Designing a nanobody against a Lewinellaceae phosphohydrolase

The target is a metal-dependent HD superfamily phosphohydrolase from Lewinellaceae.

Target sequence: MVKPFFDDLVRRLPTAGLNWNNLRRAYAGRPYHNLEHLEEMVAHLPRHRPPADADMLGVALLYHDIVYKPTRIDNEERSAQSAVRDLQQMSDLAADRVDRCRQLILATKDYQPSDRDDGDEALLVDLDLVVLARDPAGYAQYAAALRQEYWMLPYFTFRPKRSEAITAFLDRPHIYHTDYGREHYEAQARENLWRELRDL

Starting nanobody, numbered sequentially along the chain: QLQLVESGGGLVQAGGSLRLSCTASGSEGIMGWFRQGPGKEREFVAYINWKYGSAYYADSVKGRFTISRDNAKNTLYLQMNSLKSEDTAVYYCAAVDKETGSTTVWGKGTRVTVSS

All structures here are computer models, and every binding outcome is a prediction rather than a measurement.

Problem: How is changing the binder's Ile30 to Val expected to affect binding, relative to the starting design?

Solution: Binding is predicted to be greatly impaired. Ile30, in the first binding loop, rests against the target's Leu170 and Trp194. Valine is one carbon shorter and may cover this hydrophobic patch less well, though the variant cannot be placed reliably on the target. The starting nanobody remains the working design.

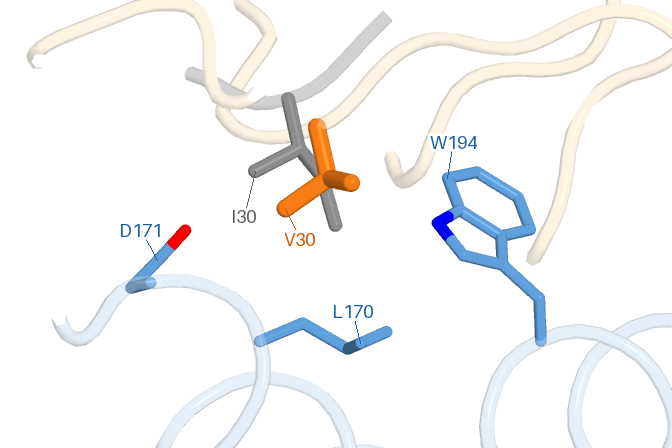
Binder Ile30 to Val, with the old side chain in gray, the new one in orange, and target Leu170, Asp171 and Trp194 in blue. The close-ups each come from a single predicted structure, whose polar contacts are dashed; the discussion ignores those that don't recur across predictions.

Problem: What does changing the binder's Lys98 to His do to binding?

Solution: It sharply impairs predicted binding. Lys98, in the third binding loop, forms a salt bridge with target Asp171, while the variant has no dependable bound model. Histidine is shorter and mostly uncharged, so it probably cannot sustain that pairing. Lysine stays.

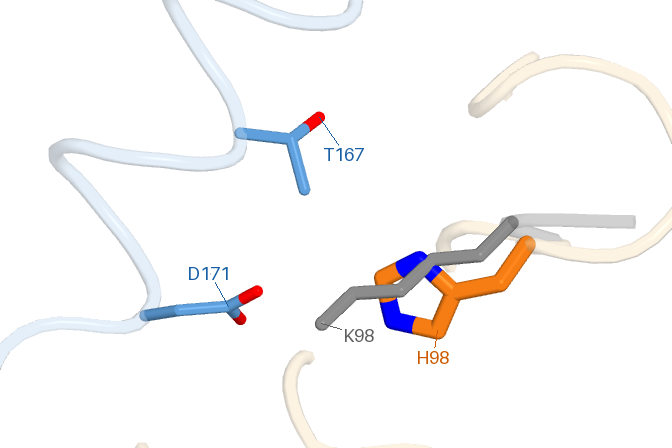
Binder Lys98 to His, beside target Thr167 and Asp171.

Problem: Are the binder replacements Tyr52 to Val and Ser102 to Lys, made together, neutral for binding?

Solution: No, they are predicted to be very detrimental. Tyr52, in the second binding loop, touches target Pro173, and Ser102, in the third, lies against target Ser163 and Glu164. Lysine might seem a good partner for that glutamate, but no convincing complex emerges, and neither replacement can be blamed alone. Both are dropped.

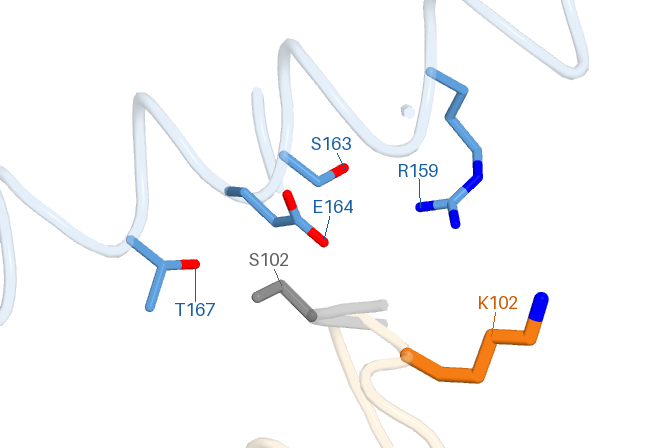
Binder Ser102 to Lys, laid onto the working design's pose near target Arg159, Ser163, Glu164 and Thr167.

Problem: What consequence do Tyr52 to Asp and Ser102 to Tyr in the binder have for binding?

Solution: Predicted binding becomes weaker. A small charged group replaces the ring beside target Pro173, while a ring replaces the serine beside target Ser163 and Glu164. The variant's placement is too uncertain to show what either does, and the working design stands.

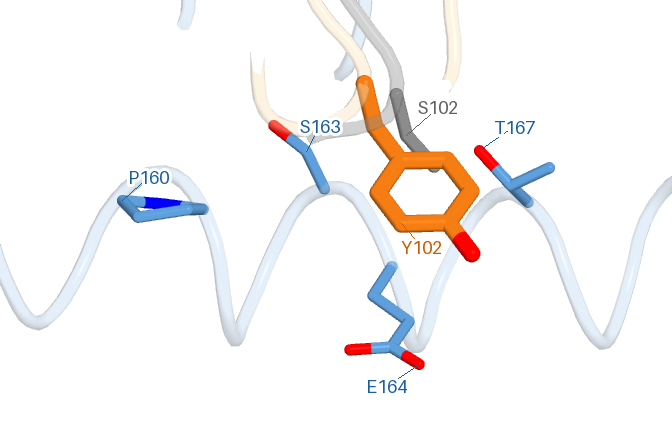
Binder Ser102 to Tyr, with target Pro160, Ser163, Glu164 and Thr167.

Problem: A basic question, but what do the binder replacements Thr100 to Gln and Ser102 to Arg do to affinity?

Solution: They greatly reduce predicted affinity. Thr100 only grazes target Arg159, and Ser102 sits against the same target helix. Longer side chains may be awkward to fit here, but without a trustworthy model of the variant that is a guess. Neither is kept.

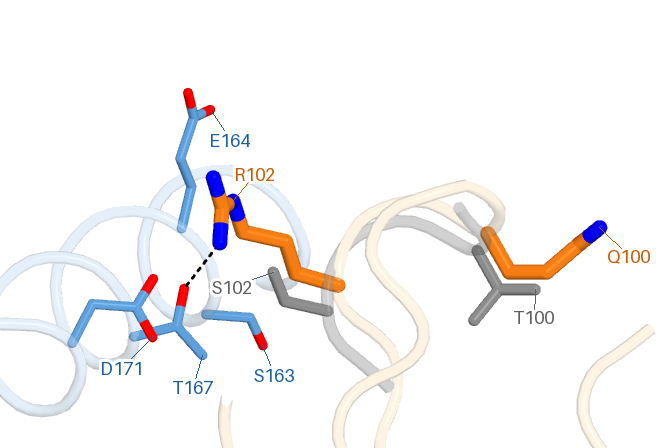
Binder Thr100 to Gln and Ser102 to Arg, with target Ser163, Glu164, Thr167 and Asp171.

Problem: Does the binder's Tyr52 to Asp, on its own, weaken the interaction?

Solution: Yes, the modeled interaction is far weaker. No reliable complex forms, plausibly because aspartate is a poor substitute for tyrosine against the nonpolar ring of target Pro173. The same replacement did less harm alongside Ser102 to Tyr, hinting that its partner offset some damage. Aspartate is discarded.

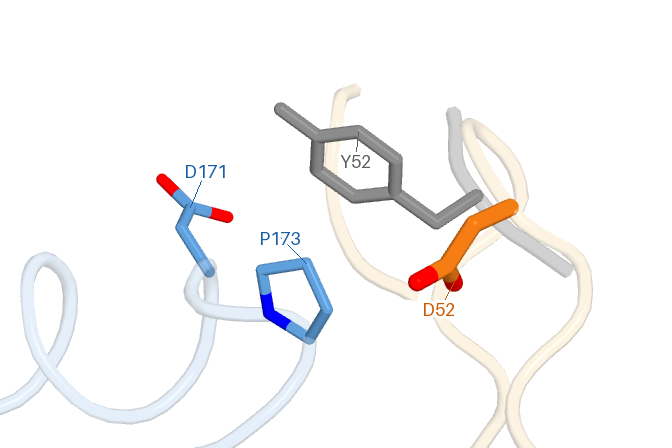
Binder Tyr52 to Asp, laid onto the working design's pose near target Asp171 and Pro173.

Problem: How is a binder with Tyr56 to Glu and Val96 to Thr expected to compare with the working design?

Solution: Its binding is predicted to be much poorer. Tyr56 hydrogen-bonds to the backbone of target Pro173 and leans on target Arg190, while Val96 touches target Thr167 and Trp194. Both replacements put more polar groups at packing sites, which may be why the variant finds no clear way to dock. Both are set aside.

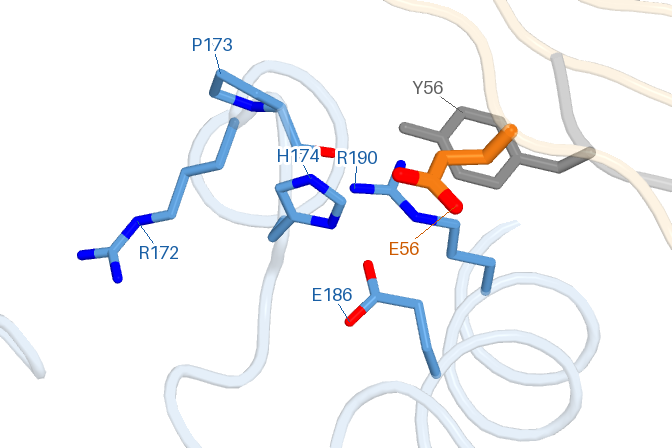
Binder Tyr56 to Glu, among target Arg172, Pro173, His174, Glu186 and Arg190.

Problem: What do Tyr47 to Phe and Tyr56 to Trp in the binder do to binding?

Solution: They severely impair computed binding. Tyr47 nestles against target Leu170, Arg190 and Trp194, and hydrogen-bonds to that arginine. Phenylalanine lacks its hydroxyl, while tryptophan at 56 removes another hydroxyl and adds bulk. Either could be responsible, and the new contacts are uncertain. Both tyrosines stay.

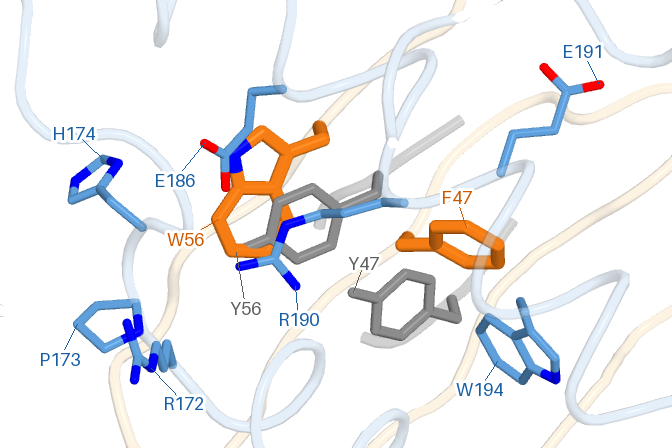
Binder Tyr47 to Phe and Tyr56 to Trp, with target residues including Pro173, Arg190 and Trp194.

Problem: Is combining the binder's Tyr52 to Ile with Thr104 to Leu a neutral change?

Solution: No, it is predicted to be highly beneficial. Ile52 keeps the contact with target Pro173. Thr104, in the third loop, hardly reaches target Trp194 and Leu197, whereas Leu104 settles against both and against target Arg198. Elsewhere, binder Ile30 gains contact with target Asp171, and binder Tyr56 adds a hydrogen bond to the backbone of target Arg172. Fuller coverage of the hydrophobic helix face is an appealing explanation, but neither replacement is tested alone. This variant becomes the working design.

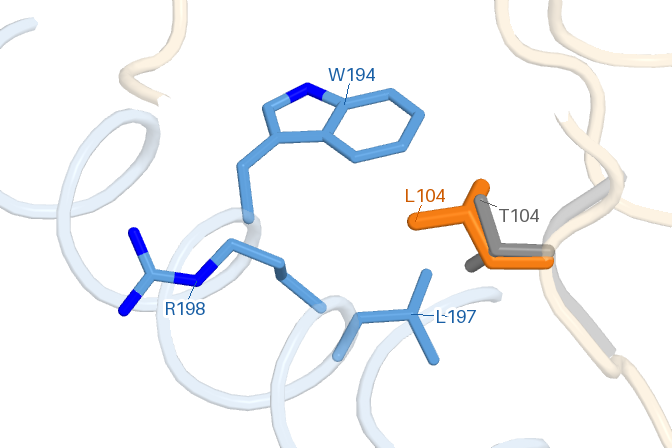
Binder Thr104 to Leu, beside target Trp194, Leu197 and Arg198.

Problem: What consequence does the binder's Ser102 to Tyr have when made by itself?

Solution: Predicted binding becomes stronger. Tyrosine keeps serine's contacts with target Ser163 and Glu164 and extends to target Thr167, a turn further along the helix. That broader contact seems to outweigh the loss of the salt bridge between binder Lys98 and target Asp171. The replacement joins the working design, showing that part of an unfavorable pair can deserve a second look.

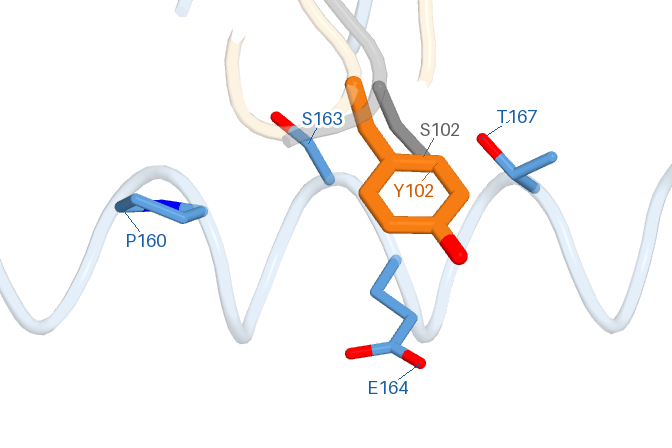
Binder Ser102 to Tyr, alongside target Pro160, Ser163, Glu164 and Thr167.

Problem: Simply put, what do the binder replacements Gly29 to Leu and Thr103 to Leu do to affinity?

Solution: They reduce expected affinity considerably. Position 29 has no lasting target contact before or after, while Leu103 turns a glancing touch on target Arg159 into packing. Polar contacts shuffle elsewhere: binder Lys51 gains a salt bridge with target Asp171, and binder Asn49 and Tyr56 each trade one hydrogen bond for another. These contacts do not explain the drop. The first loop may need glycine's flexibility, but that is untested. Neither replacement is kept.

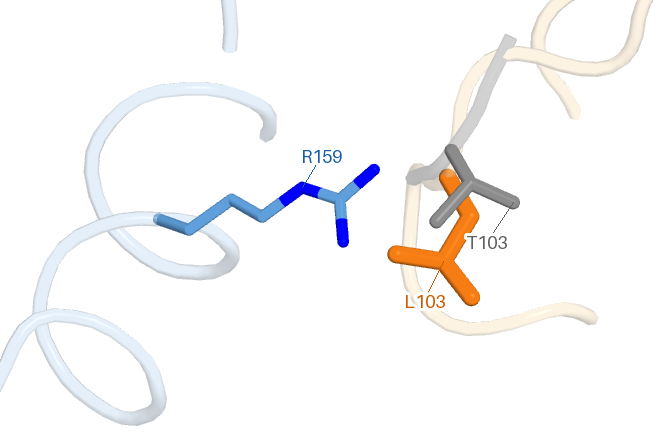
Binder Thr103 to Leu, next to target Arg159.

Problem: Does the binder's Val96 to Pro weaken the interaction?

Solution: No, the predicted interaction is essentially unaffected. In the working design, Val96 touches only target Trp194, and proline, also compact and nonpolar, adds target Thr167 and Leu197. Binder Thr103 gains packing against target Arg159, but binder Gly101 loses its backbone hydrogen bond to that residue. The changes may cancel, and valine stays.

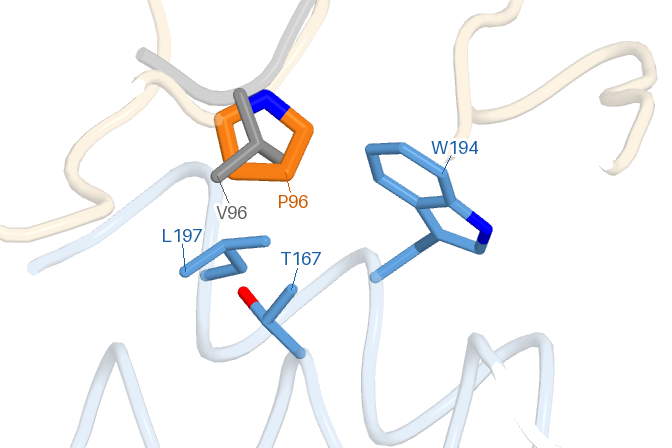
Binder Val96 to Pro, with target Thr167, Trp194 and Leu197.

Problem: What outcome is expected from Ile30 to Val plus Thr103 to Leu in the binder?

Solution: Binding is predicted to be impaired relative to the working design. Val30 still meets target Leu170, Asp171 and Trp194, and Leu103 again lies against target Arg159. However, binder Val96 loses touch with target Trp194, and hydrogen bonds vanish from binder Asn49 to target Asp171 and from binder Tyr56 to the target's Arg172 backbone. Valine at 30 is a suspect, having hurt alone earlier, though Leu103 may contribute. Both are dropped.

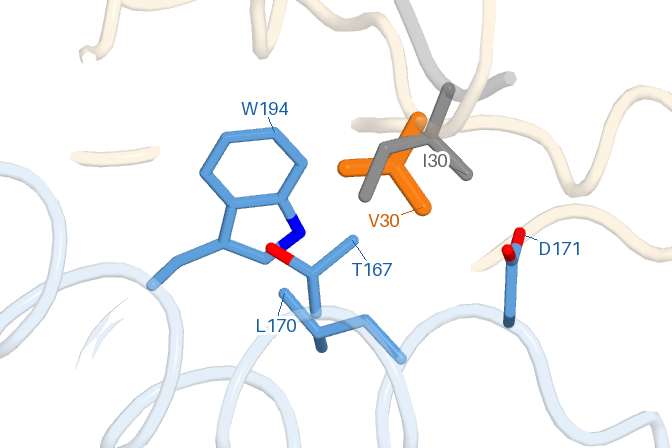
Binder Ile30 to Val, near target Thr167, Leu170, Asp171 and Trp194.

Problem: What do the binder's Tyr56 to Phe and Gly101 to Glu do to binding?

Solution: They leave predicted binding about the same. Phe56 still leans on target Arg190 but gives up the packing against target Pro173 and the hydrogen bonds to that loop. Glu101 preserves glycine's backbone hydrogen bond to target Arg159 and adds contact with target Pro160. The ring at 56 may matter more than its hydroxyl, unless the glutamate compensates. The working design is unchanged.

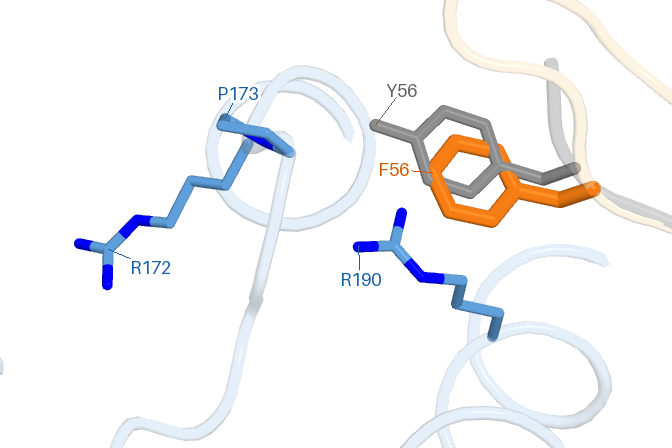
Binder Tyr56 to Phe, with target Arg172, Pro173 and Arg190.

Problem: Is the binder's Gly101 to Gln neutral as far as binding goes?

Solution: Yes, it is predicted to be roughly neutral. The hydrogen bond to target Arg159 survives, presumably because it uses the binder's backbone. The new side chain reaches target Pro160 with no evident benefit, so glycine stays.

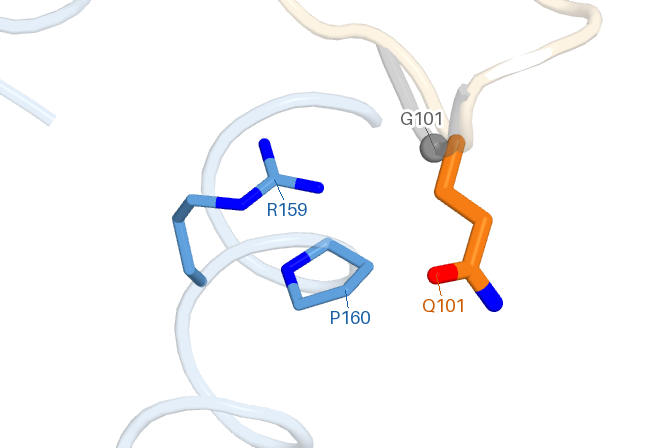
Binder Gly101 to Gln, beside target Arg159 and Pro160.

The best design overall carries Tyr52 to Ile, Ser102 to Tyr and Thr104 to Leu. It is predicted to bind far better than the starting nanobody, and its interface is modeled with confidence.

Final sequence: QLQLVESGGGLVQAGGSLRLSCTASGSEGIMGWFRQGPGKEREFVAYINWKIGSAYYADSVKGRFTISRDNAKNTLYLQMNSLKSEDTAVYYCAAVDKETGYTLVWGKGTRVTVSS

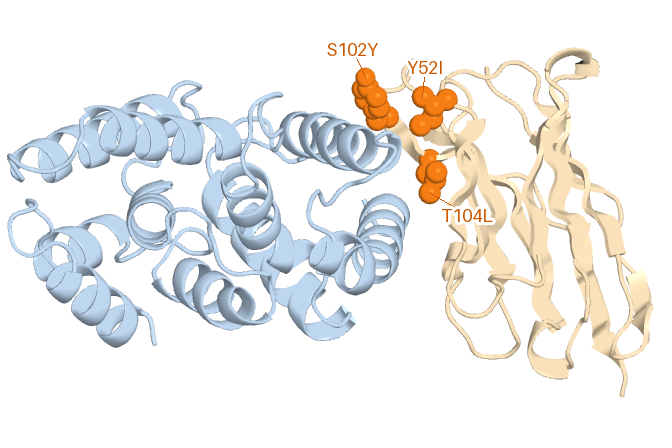
The whole final complex, with the target in pale blue, the binder in pale orange, and side chains that differ from the start as orange spheres.

The predictions favor a binder that covers the target's hydrophobic Leu170, Trp194 and Leu197 with nonpolar and aromatic side chains, here Ile30, Phe34, Phe44, Tyr47, Val96 and Leu104. Around that core, they favor the binder's Tyr102 along the target helix from Ser163 to Thr167, its Ile52 against target Pro173, and a tyrosine-sized ring at 56 against target Arg190. Polar contacts complete the interface, including binder Glu41 with target Arg198, binder Asn49 with target Asp171, and the binder's backbone at 100 and 101 with target Arg159.

In the binder, the predictions argue against shortening Ile30, placing aspartate at 52 or swapping Lys98 for histidine. Long positive side chains at 102, glutamate or tryptophan at 56, phenylalanine at 47 and leucine at 29 or 103 also fare poorly, though only ever tested in pairs. Extra contact at 96 or 101 brings no predicted gain, so touching more of this target is not enough on its own.